# Fitting a minibinder to a flavin-dependent oxidoreductase

The surface to be covered combines a helix, a neighbouring strand and several loops on an LLM class flavin-dependent oxidoreductase from Gammaproteobacteria. The binder has 64 residues.

Target: MAHPDIPIHLGAIGPQMSTLAGECTRGVLTHPTNTAARYIREVMLGRIAQGARRAQRAGASAELVVAPLYATGRTAGEIRERREKCREQLAINLFTPQYWPTLELFGWRETGERLRQLVRENRRDLLSAQIHDEMLDVLVPTAGWDDLARVLRERFDGLASGICLPLPLDAADDPPSPG

Starting design: SEELLLLLLKLARELAKSPGKDDRPKVEPLREELKKRGRLTIFFKNPNRFAINTPNGRYYAFVD

A model of the two together, with the target as the first chain:
Amino acid sequence: MAHPDIPIHLGAIGPQMSTLAGECTRGVLTHPTNTAARYIREVMLGRIAQGARRAQRAGASAELVVAPLYATGRTAGEIRERREKCREQLAINLFTPQYWPTLELFGWRETGERLRQLVRENRRDLLSAQIHDEMLDVLVPTAGWDDLARVLRERFDGLASGICLPLPLDAADDPPSPG
Amino acid sequence: SEELLLLLLKLARELAKSPGKDDRPKVEPLREELKKRGRLTIFFKNPNRFAINTPNGRYYAFVD
Repeated sequence: MAHPDIPIHLGAIGPQMSTLAGECTRGVLTHPTNTAARYIREVMLGRIAQGARRAQRAGASAELVVAPLYATGRTAGEIRERREKCREQLAINLFTPQYWPTLELFGWRETGERLRQLVRENRRDLLSAQIHDEMLDVLVPTAGWDDLARVLRERFDGLASGICLPLPLDAADDPPSPG
Repeated sequence: SEELLLLLLKLARELAKSPGKDDRPKVEPLREELKKRGRLTIFFKNPNRFAINTPNGRYYAFVD
């Protein structure tokens, strides 16, 4: 069992893994494809709590840390560019059925099946076009740099214990590293 | 990159605390670790607490 002041976070994608994460650890870290607020509320939190109860932990709670994709920048153009890169990343992740629980919740399973078919047809050039704007709305918080903290707090406070952000925010904003 | 690091520190402060509280000197020693490629975790219920994961390890910091 982990030291109380250094929690171990286990990655969880679907409802069965969320239950297992609740059983095995006091912390759960999302995958970018399961960060829709509705999915966290309706699927993950109950399953995590159920797992913690099965492990007979007093106070039966586990920490959920959300790790979303996000689109931000200083200008509307930069924000749009980041949002399109997020569309591409989601398309690449979502052709694999293990990531479809969020799609199924929203009634978008057909998108996953079409992505998978396009990969089998060697048409990866068409993948991002399958990701609708509504999907980005629920999976990719979007705001300028001065508004991003507010938007993230509005979406996730009350649902998640915290937010995990990659550093730097966008690798495209860094100069290339030597070698 | 320096601008991006400063923006990340601003974002972390905004997410970690209510308006009117600022303890910039407490976060400055973490600056070199924040420049490494890693992940920054910010906690809503304890806004003075950060966790930084880098390839070299996990660190906790408190701003208060």

All structures and binding changes here are computed predictions, unconfirmed by measurement. Each variant is built from and compared with the working design, the best so far. Substitutions are always in the binder.

## L40→Y + F44→M

Problem. L40 lies in strand 1 and F44 in a loop. The starting design has no reliable docking, so their contacts are unknown. True or false: this variant is predicted to outperform it.

Solution. False, it is predicted to underperform. It finds no settled placement either, leaving the loss unexplained.

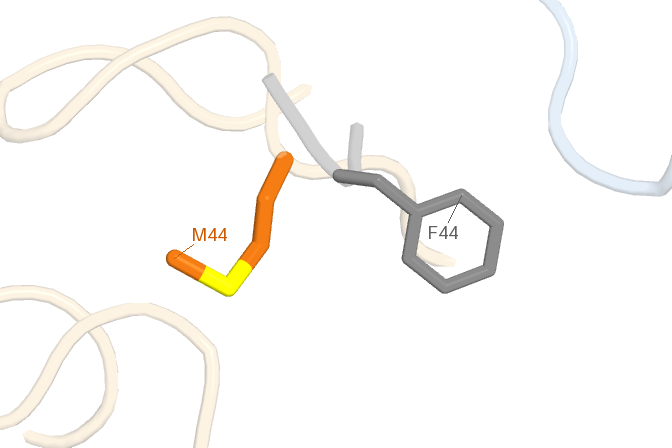
F44→M, with the old side chain gray and the new orange; target residues, blue elsewhere, are too distant to draw. Each close-up shows one of several predicted models, with close polar atoms joined by dashes; the text counts only contacts that most of the models share.

## E3→I + L15→Y

Problem. Helix 1 trades an acid for a branched hydrocarbon and a leucine for an aromatic ring. Should these substitutions go into affinity maturation?

Solution. No; they seem to undermine predicted binding. No dependable interface emerges to show why.

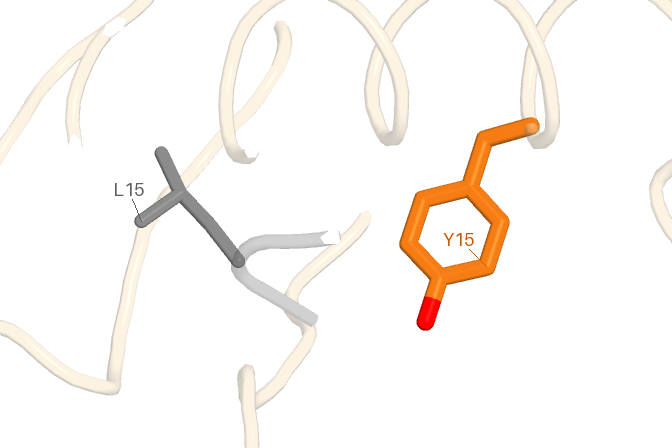
L15→Y, with no target residue near enough to draw.

## L15→D + F43→A

Problem. Helix 1 gains a negative charge and strand 1 loses a ring. Is the binder predicted to bind better?

Solution. No, worse. Docking stays uncertain, though removing two large hydrophobic side chains might weaken the binder's own fold.

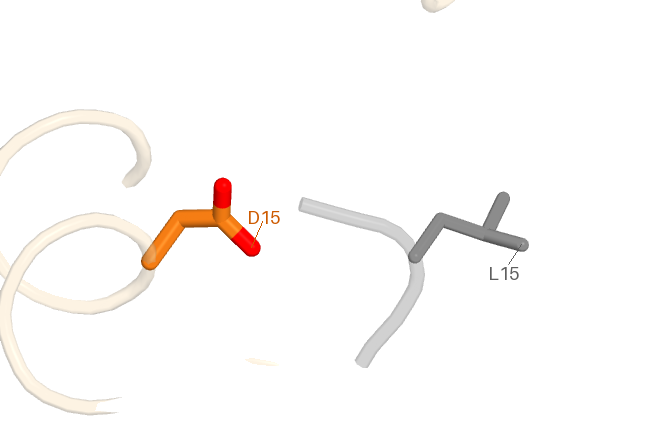
L15→D, with no target residue within drawing range.

## L11→A + F44→D

Problem. L11 in helix 1 shrinks, and loop residue F44 becomes acidic. True or false: this variant is expected to outperform the working design.

Solution. False, it is expected to underperform. It gives up nonpolar surface, but no trustworthy contacts connect that to the result.

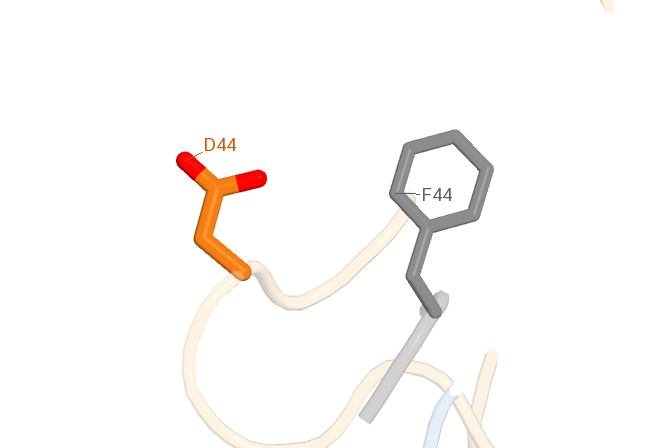
F44→D, with no target residue close enough to appear.

## S1→H + L15→W

Problem. Rings replace the terminal serine and a helix 1 leucine. Should this pair go into affinity maturation?

Solution. No; modelled binding suffers, and the placement remains unresolved. Tyrosine, aspartate and tryptophan at position 15 have each accompanied a loss, though never alone.

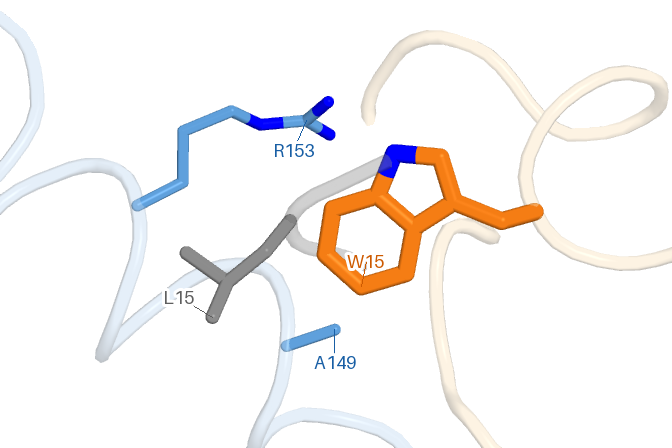
L15→W beside target A149 and R153.

## L7→R + K36→E

Problem. L7 in helix 1 becomes positive, while loop residue K36 reverses its charge. Neither has known contacts. Does predicted binding improve?

Solution. Yes, and this becomes the working design, now with a credible docking. R7 forms a salt bridge with target D173, despite lying near the like charge of target R74. E36 makes no lasting contact. The bridge may help position the helix, but the two substitutions cannot be credited separately.

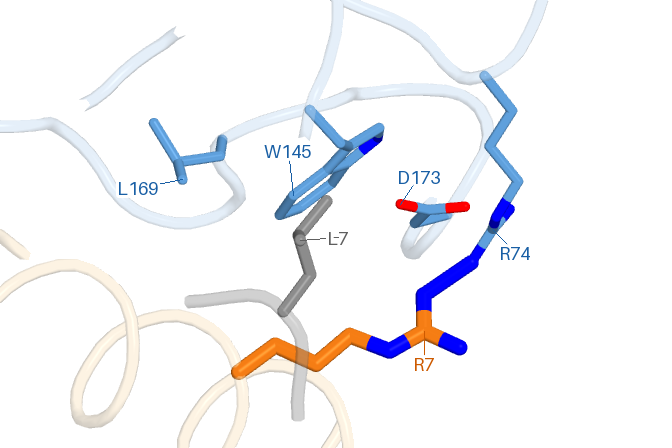
L7→R among target R74, W145, L169 and D173.

## L8→V + L40→Y

Problem. L8 in helix 1 rests against target L167 and L169, and L40 shares a backbone hydrogen bond with target L165. True or false: this variant is predicted to outperform the working design.

Solution. False, it is predicted to fall far behind, and the defined docking disappears. Valine may be too short to reach the target's leucines, or tyrosine may crowd the paired strands.

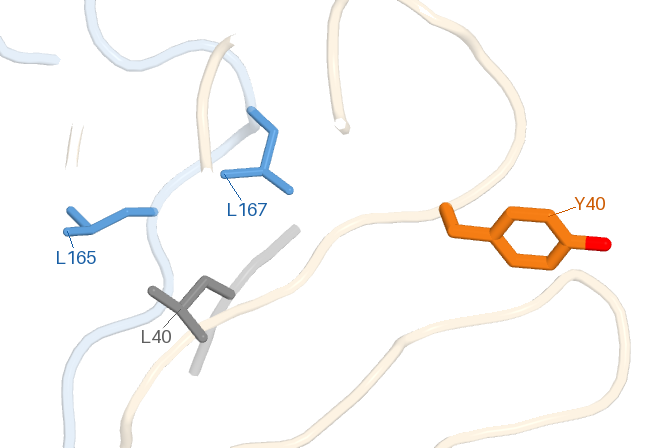
L40→Y beside target L165 and L167.

## L8→F + I42→V + Y59→R

Problem. L8 touches target L167 and L169, I42 in strand 1 pairs its backbone with target I163, and Y59 in strand 3 has no steady partner. Should these substitutions go into affinity maturation?

Solution. Yes; they seem to boost predicted binding, and all are carried forward. The binder shifts, with F8 lying against target L165, P166, L167 and P168, and binder L11 reaching target L148. V42 keeps the backbone bond, while R59 grazes target I6, P7 and I8. A broad ring plausibly suits this leucine and proline patch, although its effect is not isolated.

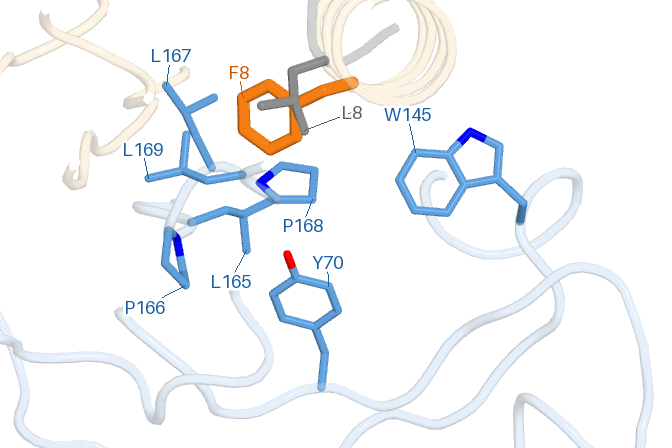
L8→F near target Y70, W145 and L165 through L169.

## F43→N + A51→Y

Problem. F43 contacts target I6 and V65, and A51 in strand 2 also meets I6. Is the binder expected to bind better with these substitutions?

Solution. Yes, better, and both join the working design. N43 only brushes target S161 and G162, and Y51 has no steady contact. Binder L4 gains packing with target W145, and binder L40 with target L165, while F8 loses target P166 and F44 loses target A160. The new side chains' contacts do not explain the gain; the interface may settle more comfortably overall.

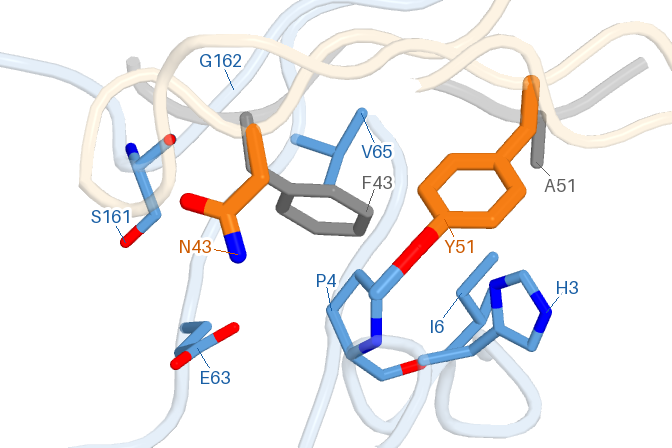
F43→N + A51→Y with target residues including I6, V65, S161 and G162.

## L11→Y + R49→Y

Problem. L11 nestles against target W145, L148 and A149, whereas R49 in strand 2 has no lasting contact. True or false: this variant is predicted to outperform the working design.

Solution. False, it is predicted to do far worse. Y11 keeps W145 and L148 but loses A149. Binder L4, R7 and L15 lose their packing with target W145, R74 and L152 respectively, although E14 gains target A149 and L40 gains target L167. The larger ring may disturb how helix 1 sits.

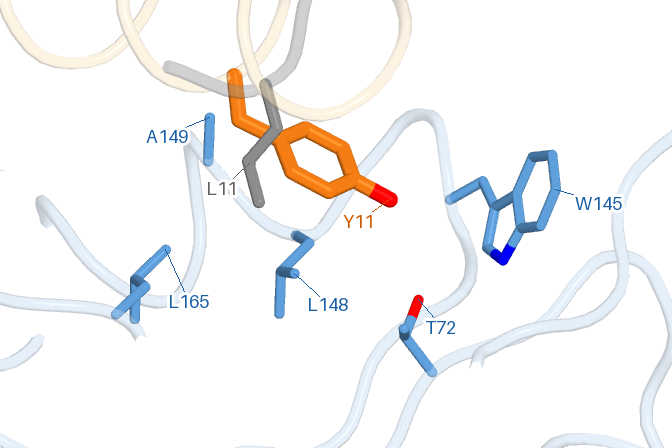
L11→Y among target T72, W145, L148, A149 and L165.

## F44→E + Y51→E + R59→W

Problem. F44 lies against target R153, F156, D157, S161, G162 and I163, with a backbone hydrogen bond to S161. Y51 and R59 currently have no steady contacts. Should this set go into affinity maturation?

Solution. No; predicted binding drops sharply, and no reliable docking survives. Putting a charge into the ring's partly hydrophobic site is a likely cause, though the other substitutions may contribute.

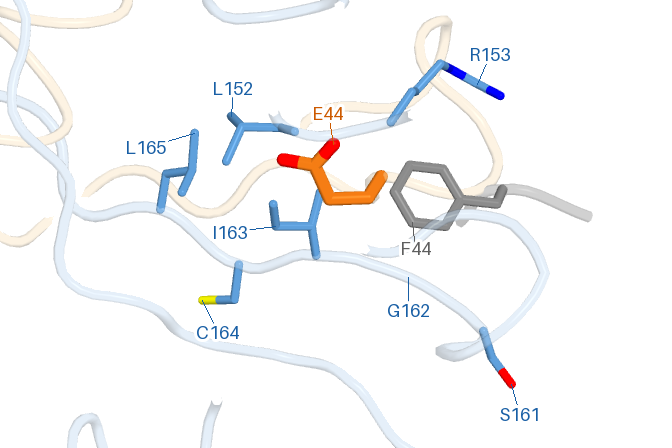
F44→E near target L152, R153 and S161 through L165.

## L4→I + L40→Y

Problem. L4 in helix 1 touches target W145. L40 meets target L165 through both packing and a backbone bond. Does the binder bind better in the model?

Solution. No, far worse, and its placement becomes uncertain. Every variant containing Y40 has lost ground, suggesting that tyrosine fits poorly here, though it always comes with another substitution.

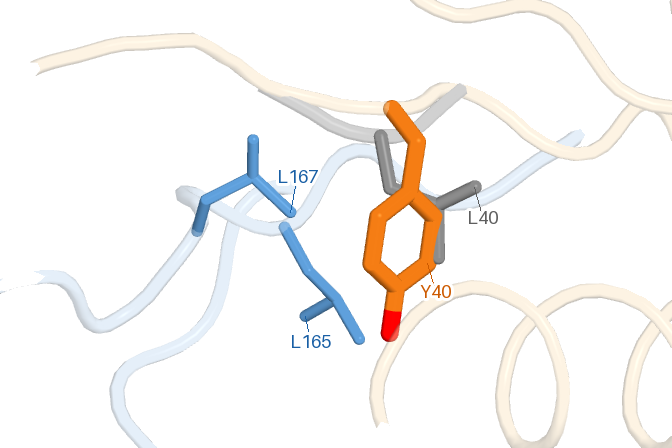
L40→Y alongside target L165 and L167.

## L4→Y + L40→I

Problem. The ring now goes to position 4, by target W145, and the isoleucine to position 40, by target L165. True or false: this variant is expected to outperform the working design.

Solution. True, it is expected to bind better, and both substitutions are kept. The binder shifts. Y4 retains W145 and adds target P168, D174 and P175, while I40 keeps the backbone bond and leans on target L167. Binder L5 also reaches L167, and R37 hydrogen-bonds to the backbone of target S177. Tyrosine may bridge the target's helix and loop, and isoleucine generally suits strands; either could help.

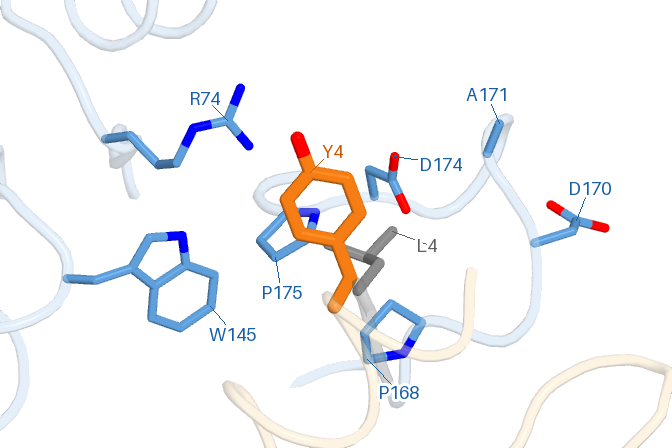
L4→Y with target residues including W145, P168, D174 and P175.

## K35→E + R39→Y

Problem. K35 in helix 2 skims target L169, and R39 in strand 1 rests on target C164. Should these substitutions go into affinity maturation?

Solution. No; computed binding is severely undermined, and the docking is no longer dependable. The modest old contacts do not explain so large a loss, though a ring at 39 might disturb the adjacent strand pairing.

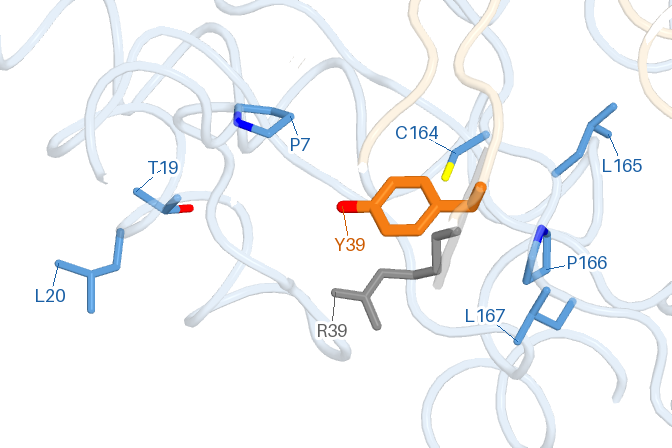
R39→Y near target P7, T19, L20 and C164 through L167.

## L11→V + N53→E

Problem. L11 contacts target W145, L148 and A149, while N53 in strand 2 has no steady partner. Is binding predicted to improve?

Solution. No, it is predicted to worsen. V11 keeps the same neighbours and E53 gains none. However, binder L5 and I52 lose target L167, and R37 loses its bond to target S177. Valine, shorter and less suited to helices, may alter the binder's seating, but the added charge could also matter.

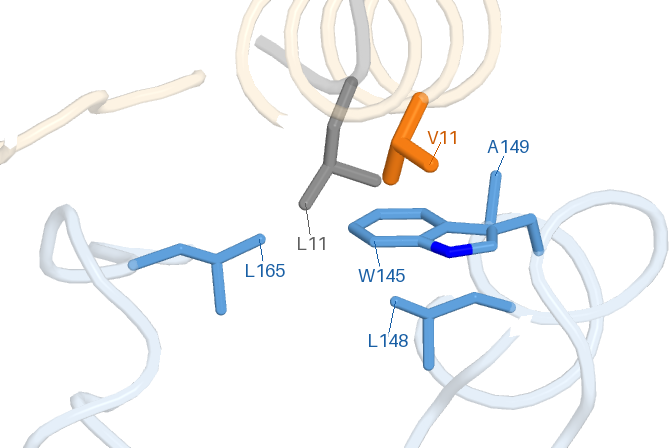
L11→V among target W145, L148, A149 and L165.

## What this target wants

The best design carries L4→Y + L7→R + L8→F + K36→E + L40→I + I42→V + F43→N + A51→Y + Y59→R and is predicted to bind far better than the start.

Best design: SEEYLLRFLKLARELAKSPGKDDRPKVEPLREELKERGRITVNFKNPNRFYINTPNGRRYAFVD

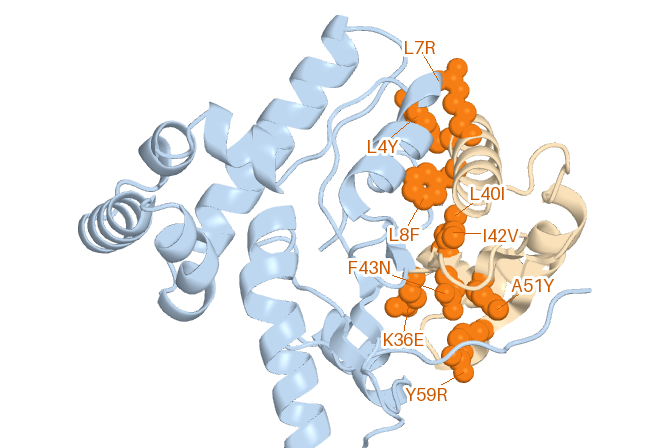
The whole complex, with the target pale blue, the binder pale orange and side chains that differ from the start as orange spheres.

The predictions favor a binder strand paired with the target's strand. The backbones of binder G38, I40, V42 and F44 bond to target L167, L165, I163 and S161 respectively. Aliphatic side chains suit positions 40 and 42, and phenylalanine at 44 occupies the site beside target F156.

On helix 1, they favor aromatic rings at 4 and 8, against target W145 and the nearby prolines, and leucines at 11 and 15, against the target's helix. Charges flank this patch: binder E3 forms a salt bridge with target R74, and binder R7 lies along R74 and W145.

The predictions discourage tyrosine at 40, acids or methionine at 44, replacing L11 or L15 with the residues tried, and K35→E + R39→Y. Because every variant combines substitutions, each single-position preference remains an inference.